# Substitutions in a nanobody designed against XisI

The target is the XisI protein from Haliscomenobacter sp. Its site is a mostly helical surface on which hydrophobic side chains lie among acidic ones. Every structure and binding effect described here is predicted by computation, not measured.

Target sequence: MEKVAHYQQIIKSILDDYTATMPSNLDEEVYLVEDKVKMNYLIYHNAWKQNSRSYGCILHVRIKNEKVYVEYDGTDEGFADLFAEAGIPKQDIVLAFHAPAKRQYTGFAVA

Starting nanobody (VHH) sequence: QVQLVESGGGLVQSGDSLRLSCTASGRSFRLLRLGWYRQAPGKRRELVADIRAFGITNYADSVKGRFTISRDNTKDTVYLQMNSLKPEDTAVYYCNAKDLLTGEEYWGKGTQVTVSS

The two are predicted to dock like this:
Amino acid sequence: MEKVAHYQQIIKSILDDYTATMPSNLDEEVYLVEDKVKMNYLIYHNAWKQNSRSYGCILHVRIKNEKVYVEYDGTDEGFADLFAEAGIPKQDIVLAFHAPAKRQYTGFAVA
Amino acid sequence: QVQLVESGGGLVQSGDSLRLSCTASGRSFRLLRLGWYRQAPGKRRELVADIRAFGITNYADSVKGRFTISRDNTKDTVYLQMNSLKPEDTAVYYCNAKDLLTGEEYWGKGTQVTVSS
Repeated sequence: MEKVAHYQQIIKSILDDYTATMPSNLDEEVYLVEDKVKMNYLIYHNAWKQNSRSYGCILHVRIKNEKVYVEYDGTDEGFADLFAEAGIPKQDIVLAFHAPAKRQYTGFAVA
Repeated sequence: QVQLVESGGGLVQSGDSLRLSCTASGRSFRLLRLGWYRQAPGKRRELVADIRAFGITNYADSVKGRFTISRDNTKDTVYLQMNSLKPEDTAVYYCNAKDLLTGEEYWGKGTQVTVSS
């Protein structure tokens, strides 16, 4: 299996499991938006609680230059650590939500 | 390979509480869906409760409100807190794990829970 295709399989498996266990009903949904051309994976939360709406992207992962970029993680899950536990080398994971100068202190890739 | 070891079973009276524990070893616990199943004599094994890698829980209707499943990822342990036990809860309780990446499924040897009237 090609390296990028392997990373896609890991990301998809983890994100599919995450969203499959989340609420999916009339008032609340958490769902994956996948861009297969540019290899973006976005999870959105869309909910109504009475007259208040919660809507937005809660996770953005993409594959660029054969590396996994965690562009945004608004969850408590620590998806970068999960990707590493699942077999993506830390040198191929970039915490893109950190400023480039700070990435050298994370144990993950800088770029 | 994942190894599962249950503990906490025993004989109790109706209305009592028990806490089952199951410790996993061998692979990343964070990537496991964990569950408790039970089998009474002459009956099919049935799901009692499960907890997904991301903490979402599911319960059989017969135990909702009485049983609570939880996981401690720092101890690689899943728990089943069983309150207000009834004689119909008598069964062998099995720990189950399913790897979310591979789909491989693992079972413990089971622990007996007996609830007397």

Residues are numbered sequentially along each chain, not by an antibody scheme. The starting binder uses all three complementarity-determining regions (CDRs): Ser28, Arg30 and Leu31 in CDR1, Arg52, Phe54 and Ile56 in CDR2, and Leu100 and Leu101 in CDR3. Each design makes one substitution in the running best, initially this starting sequence, and is compared with it.

## CDR1 residues

With leucine in place of the binder's Arg33, predicted binding is essentially unchanged. Neither side chain holds a steady contact with the target, which probably explains why the charge can be removed at little cost. The substitution is not kept.

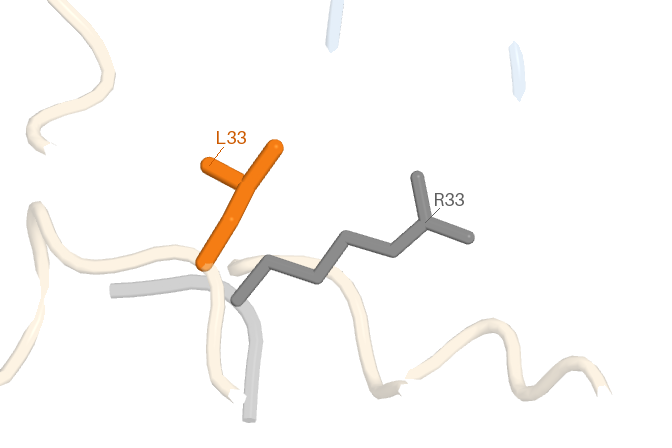
Leucine (orange) in place of binder Arg33 (gray), with no target residue (blue in close-ups) near enough to be drawn. These views use one predicted model apiece and draw its polar contacts as dashes; the text counts only contacts that most of the models share.

Phenylalanine in place of the binder's Leu34 also leaves predicted binding about the same. The position has no lasting target contact before or after, although binder Arg30 loses its packing against target Glu85. Leu34 stays.

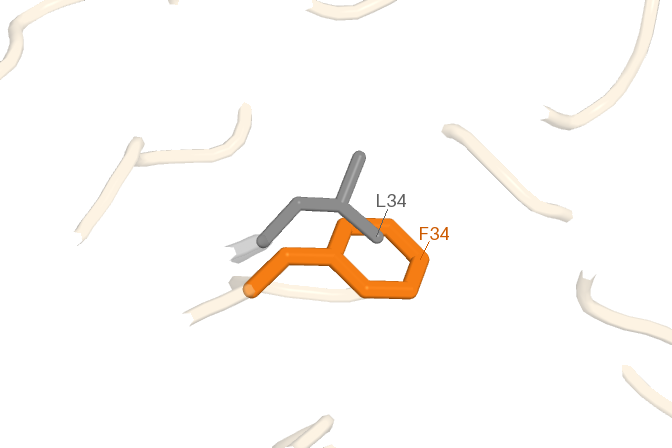
Phenylalanine in place of binder Leu34, with no target residue near enough to be drawn.

Methionine in place of the binder's Ser28 greatly reduces predicted binding and is discarded. The serine forms a hydrogen bond to target Glu85, whereas the methionine design cannot be placed reliably on the target. Loss of the hydroxyl or the added bulk could be responsible.

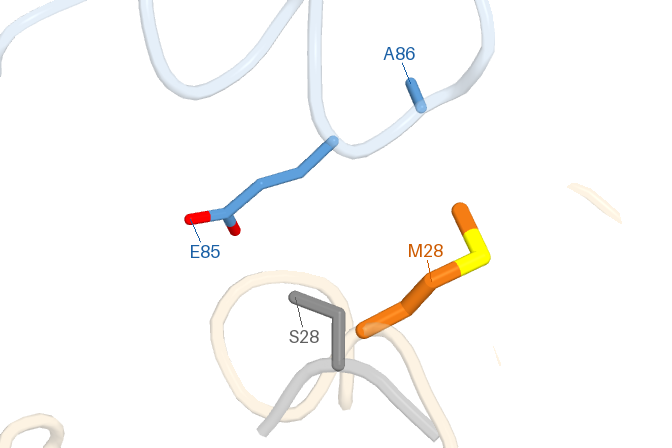
Methionine in place of binder Ser28, with target Glu85 and Ala86.

## CDR2 and the middle of the site

Glutamine in place of the binder's Phe54 reduces predicted binding. The ring lies against target Ile14, Asp17, Tyr18, Glu77, Phe79 and Leu82, but glutamine retains only Leu82, and the binder shifts. Binder Arg52 loses its salt bridge to target Asp17, while binder Ile56 and Leu100 part from target Thr21 and Ile14, respectively. New contacts from binder Arg33 and Arg52 to target Thr21 apparently do not compensate, and Phe54 stays.

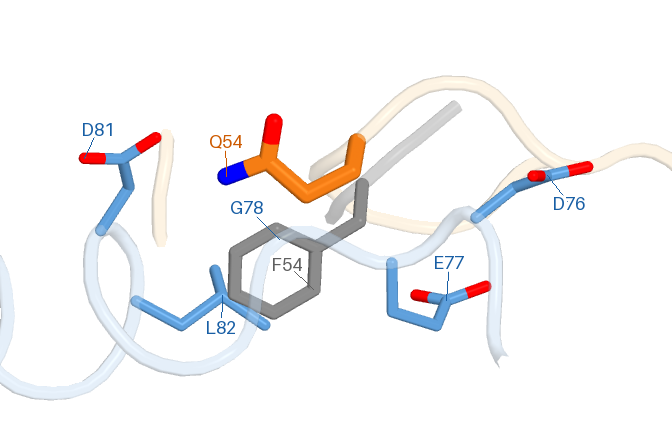
Glutamine in place of binder Phe54, with the old binder laid onto the new pose and target residues including Glu77, Asp81 and Leu82.

For threonine in place of the binder's Arg52, predicted binding shows little change. Threonine still touches target Thr21 but gives up the salt bridge to target Asp17, suggesting that this charge pair contributes little net benefit. The running best remains the starting design.

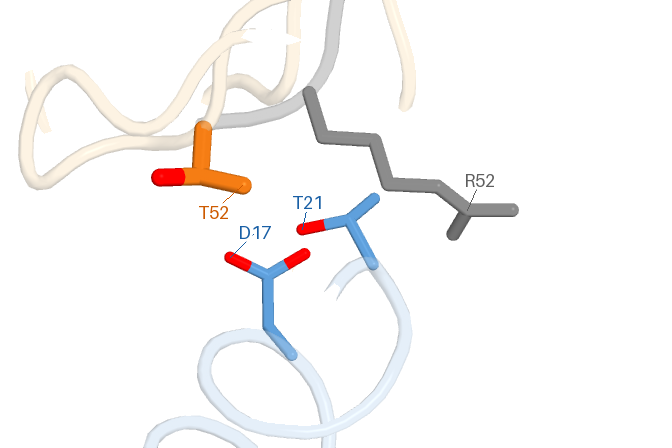
Threonine in place of binder Arg52, with target Asp17 and Thr21.

Aspartate in place of the binder's Phe54 sharply reduces predicted binding and is dropped. The ring's broad contact gives way to a complex with no dependable arrangement. A carboxylate is probably costly to bury among hydrophobic residues, and target Asp17 and Glu77 may also repel it.

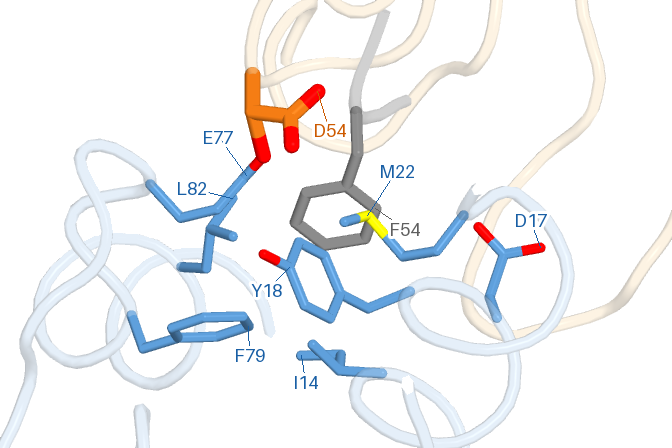
Aspartate in place of binder Phe54, with target residues including Asp17, Tyr18, Glu77 and Phe79.

A design with phenylalanine in place of the binder's Arg52 has about the same predicted binding and is not carried forward. Contact with target Thr21 survives, the salt bridge to target Asp17 disappears, and binder Arg30 no longer rests against target Glu85. Position 52 thus seems to accept quite different side chains.

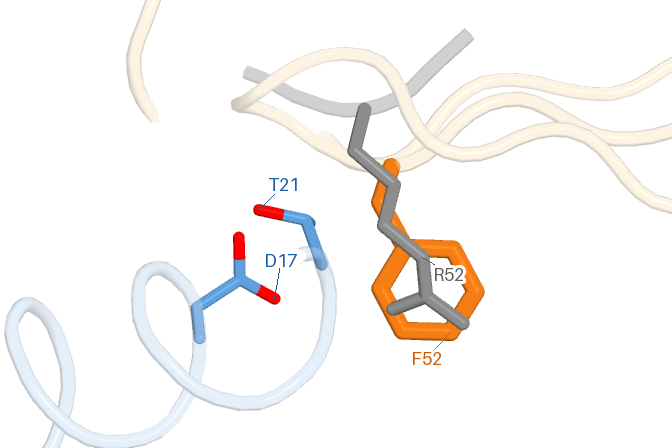
Phenylalanine in place of binder Arg52, with target Asp17 and Thr21.

With threonine in place of the binder's Phe54, predicted binding is greatly reduced. No reliable binding geometry emerges. Threonine is uncharged, but it is probably too small and polar to replace a ring that reaches from target Ile14 to Phe79 and Leu82. The starting design is still the running best.

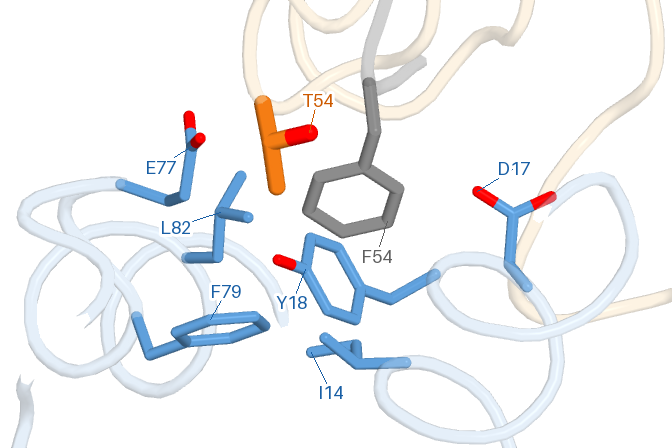
Threonine in place of binder Phe54, with target residues including Ile14, Tyr18, Phe79 and Leu82.

## CDR3 and CDR1 contacts

Isoleucine in place of the binder's Leu101 improves predicted binding, and this design becomes the running best. Leucine touches only target Ala86. Isoleucine keeps that contact, adds target Ile10 and Ile14, and forms a hydrogen bond through its backbone to target Gln9. Elsewhere, binder Phe54 gains contact with target Thr21, and binder Arg30 loses contact with target Glu85. Because the two side chains are isomers, the gain probably reflects shape, with branching nearer the backbone fitting this nonpolar patch more closely.

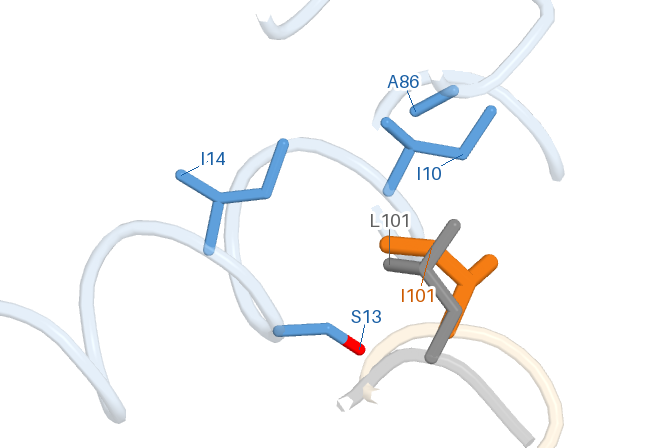
Isoleucine in place of binder Leu101, with target Ile10, Ser13, Ile14 and Ala86.

Phenylalanine in place of the binder's Leu100 brings a large reduction in predicted binding and is not kept. In the running best, the leucine sits against target Ser13, Ile14 and Asp17. The new design has no trustworthy placement, perhaps because a rigid ring is too bulky for this stretch of helix.

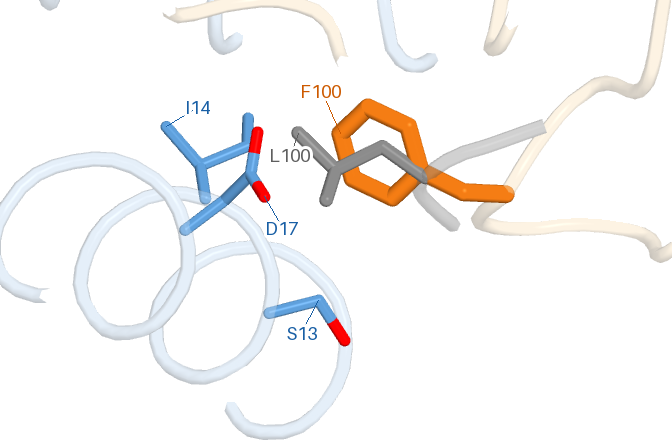
Phenylalanine in place of binder Leu100, with target Ser13, Ile14 and Asp17.

With glycine in place of the binder's Arg30, predicted binding is sharply reduced, so the arginine stays. In the running best it forms a salt bridge with target Glu77 and leans on target Leu82. Glycine can supply neither interaction and may loosen the loop, and the resulting complex is poorly defined.

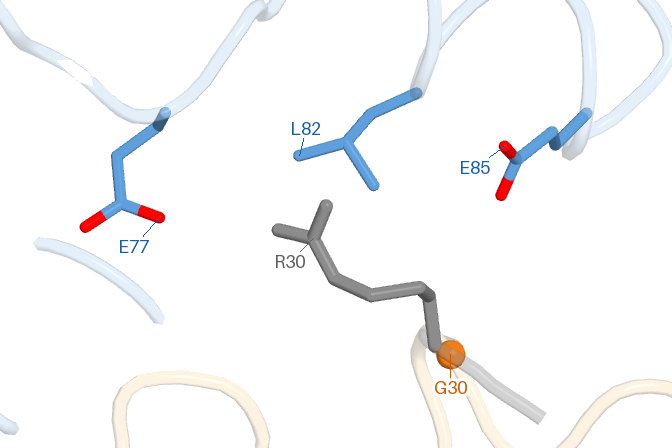
Glycine in place of binder Arg30, laid onto the earlier design's pose, with target Glu77, Leu82 and Glu85.

Alanine in place of the binder's Leu100 greatly reduces predicted binding and is set aside. The binder's position becomes uncertain, plausibly because a methyl group cannot cover target Ser13, Ile14 and Asp17 as leucine does. Together with the phenylalanine result, this suggests a need for intermediate size.

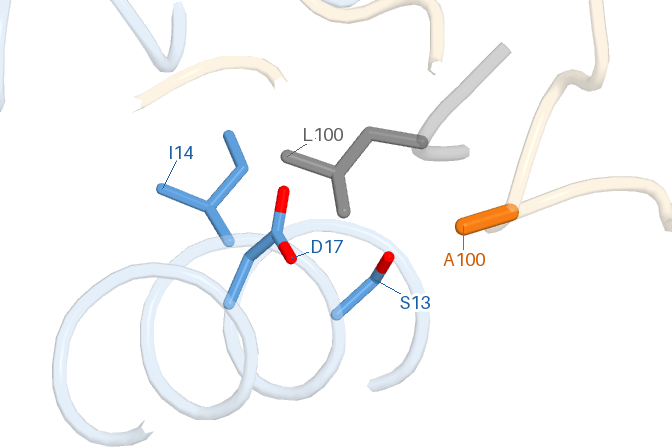
Alanine in place of binder Leu100, with target Ser13, Ile14 and Asp17.

For glutamate in place of the binder's Arg30, predicted binding is much reduced, and the running best stands. No well-defined complex results. A negative charge would be expected to repel target Glu77, the arginine's partner, although the glycine result suggests that losing arginine is costly even without repulsion.

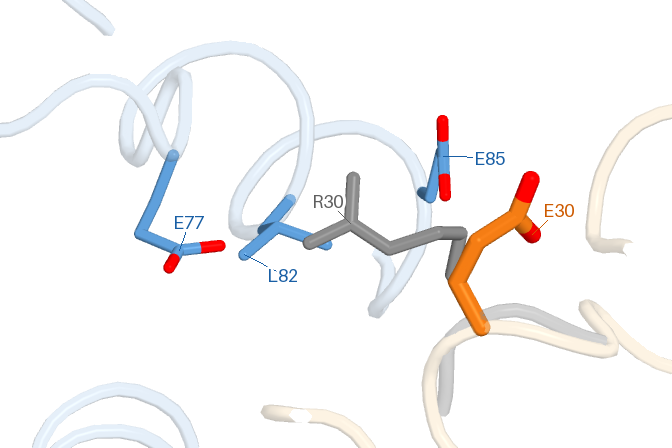
Glutamate in place of binder Arg30, laid onto the earlier design's pose, with target Glu77, Leu82 and Glu85.

## Nonpolar residues of CDR2 and CDR1

Glycine in place of the binder's Ile56 improves predicted binding and joins Ile101 in the running best. Isoleucine rests on target Thr21, which glycine only grazes, so the gains lie elsewhere. Binder Arg52 now packs against target Asp17 and Ala20, and the backbone of binder Ala53 forms a hydrogen bond to that same aspartate. Less bulk or greater backbone freedom may let CDR2 settle closer to the helix.

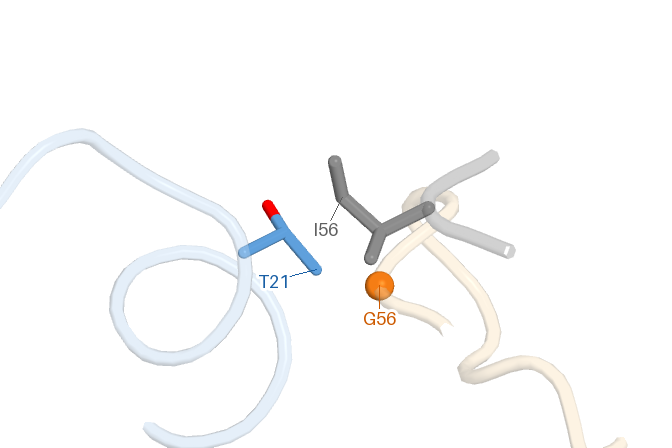
Glycine in place of binder Ile56, with target Thr21.

With isoleucine in place of the binder's Phe54, predicted binding is greatly reduced, and the ring is retained. Isoleucine keeps target Tyr18, Glu77, Phe79 and Leu82 but misses Ile14 and Asp17. The binder also loses its Arg30 salt bridge to target Glu77, its Leu31 contact with target Ile14, and its Ile101 hydrogen bond to target Gln9. Hydrophobicity alone appears insufficient, and the ring may help seat the other loops.

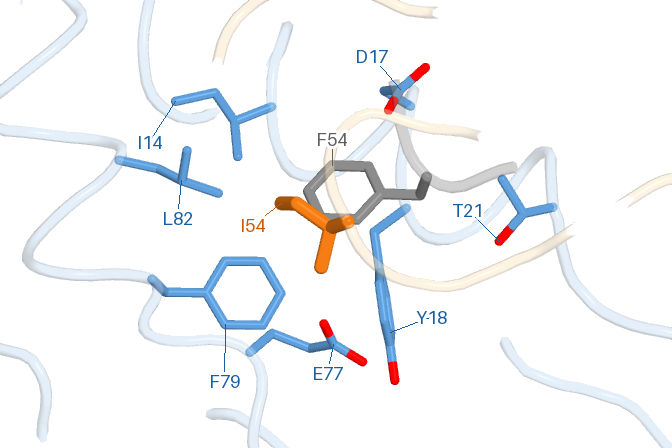
Isoleucine in place of binder Phe54, with target residues including Ile14, Asp17, Tyr18 and Phe79.

Asparagine in place of the binder's Leu31 sharply reduces predicted binding and is discarded. Leucine contacts target Ile14, Glu85 and Ala86, whereas the asparagine design finds no convincing fit. An amide of similar size probably matches the isoleucine and alanine surfaces poorly.

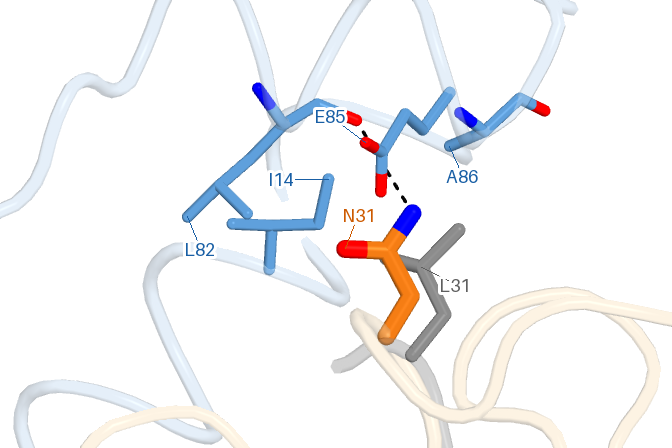
Asparagine in place of binder Leu31, with target Ile14, Leu82, Glu85 and Ala86.

## The whole interface

The best design overall carries glycine in place of Ile56 and isoleucine in place of Leu101. Its predicted binding is greatly improved over the start, and its interface is modelled with moderate confidence.

Final nanobody sequence: QVQLVESGGGLVQSGDSLRLSCTASGRSFRLLRLGWYRQAPGKRRELVADIRAFGGTNYADSVKGRFTISRDNTKDTVYLQMNSLKPEDTAVYYCNAKDLITGEEYWGKGTQVTVSS

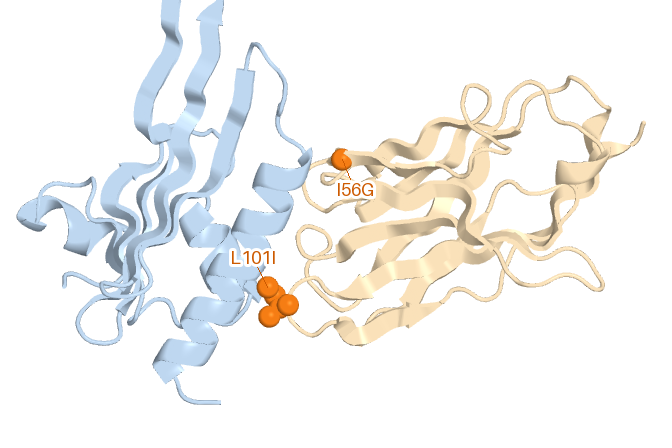
The final complex, with the target in pale blue, the binder in pale orange and the side chains that differ from the start as orange spheres.

Against this target, the predictions favor closely fitted hydrophobic side chains supported by partners for the acidic residues. On the binder, that means an aromatic ring at position 54, leucines at 31 and 100, and isoleucine at 101. Around them, binder Ser28 offers a small hydrogen-bonding group to target Glu85, and binder Arg30 a positive charge to target Glu77. Glycine is preferred to isoleucine at binder position 56, while positions 33, 34 and 52 tolerate the substitutions tried in the starting design. The predictions argue against smaller or polar replacements for the binder's Phe54, a much larger or smaller residue at 100, a polar one at 31, a long nonpolar one at 28, and removing or reversing the charge at 30.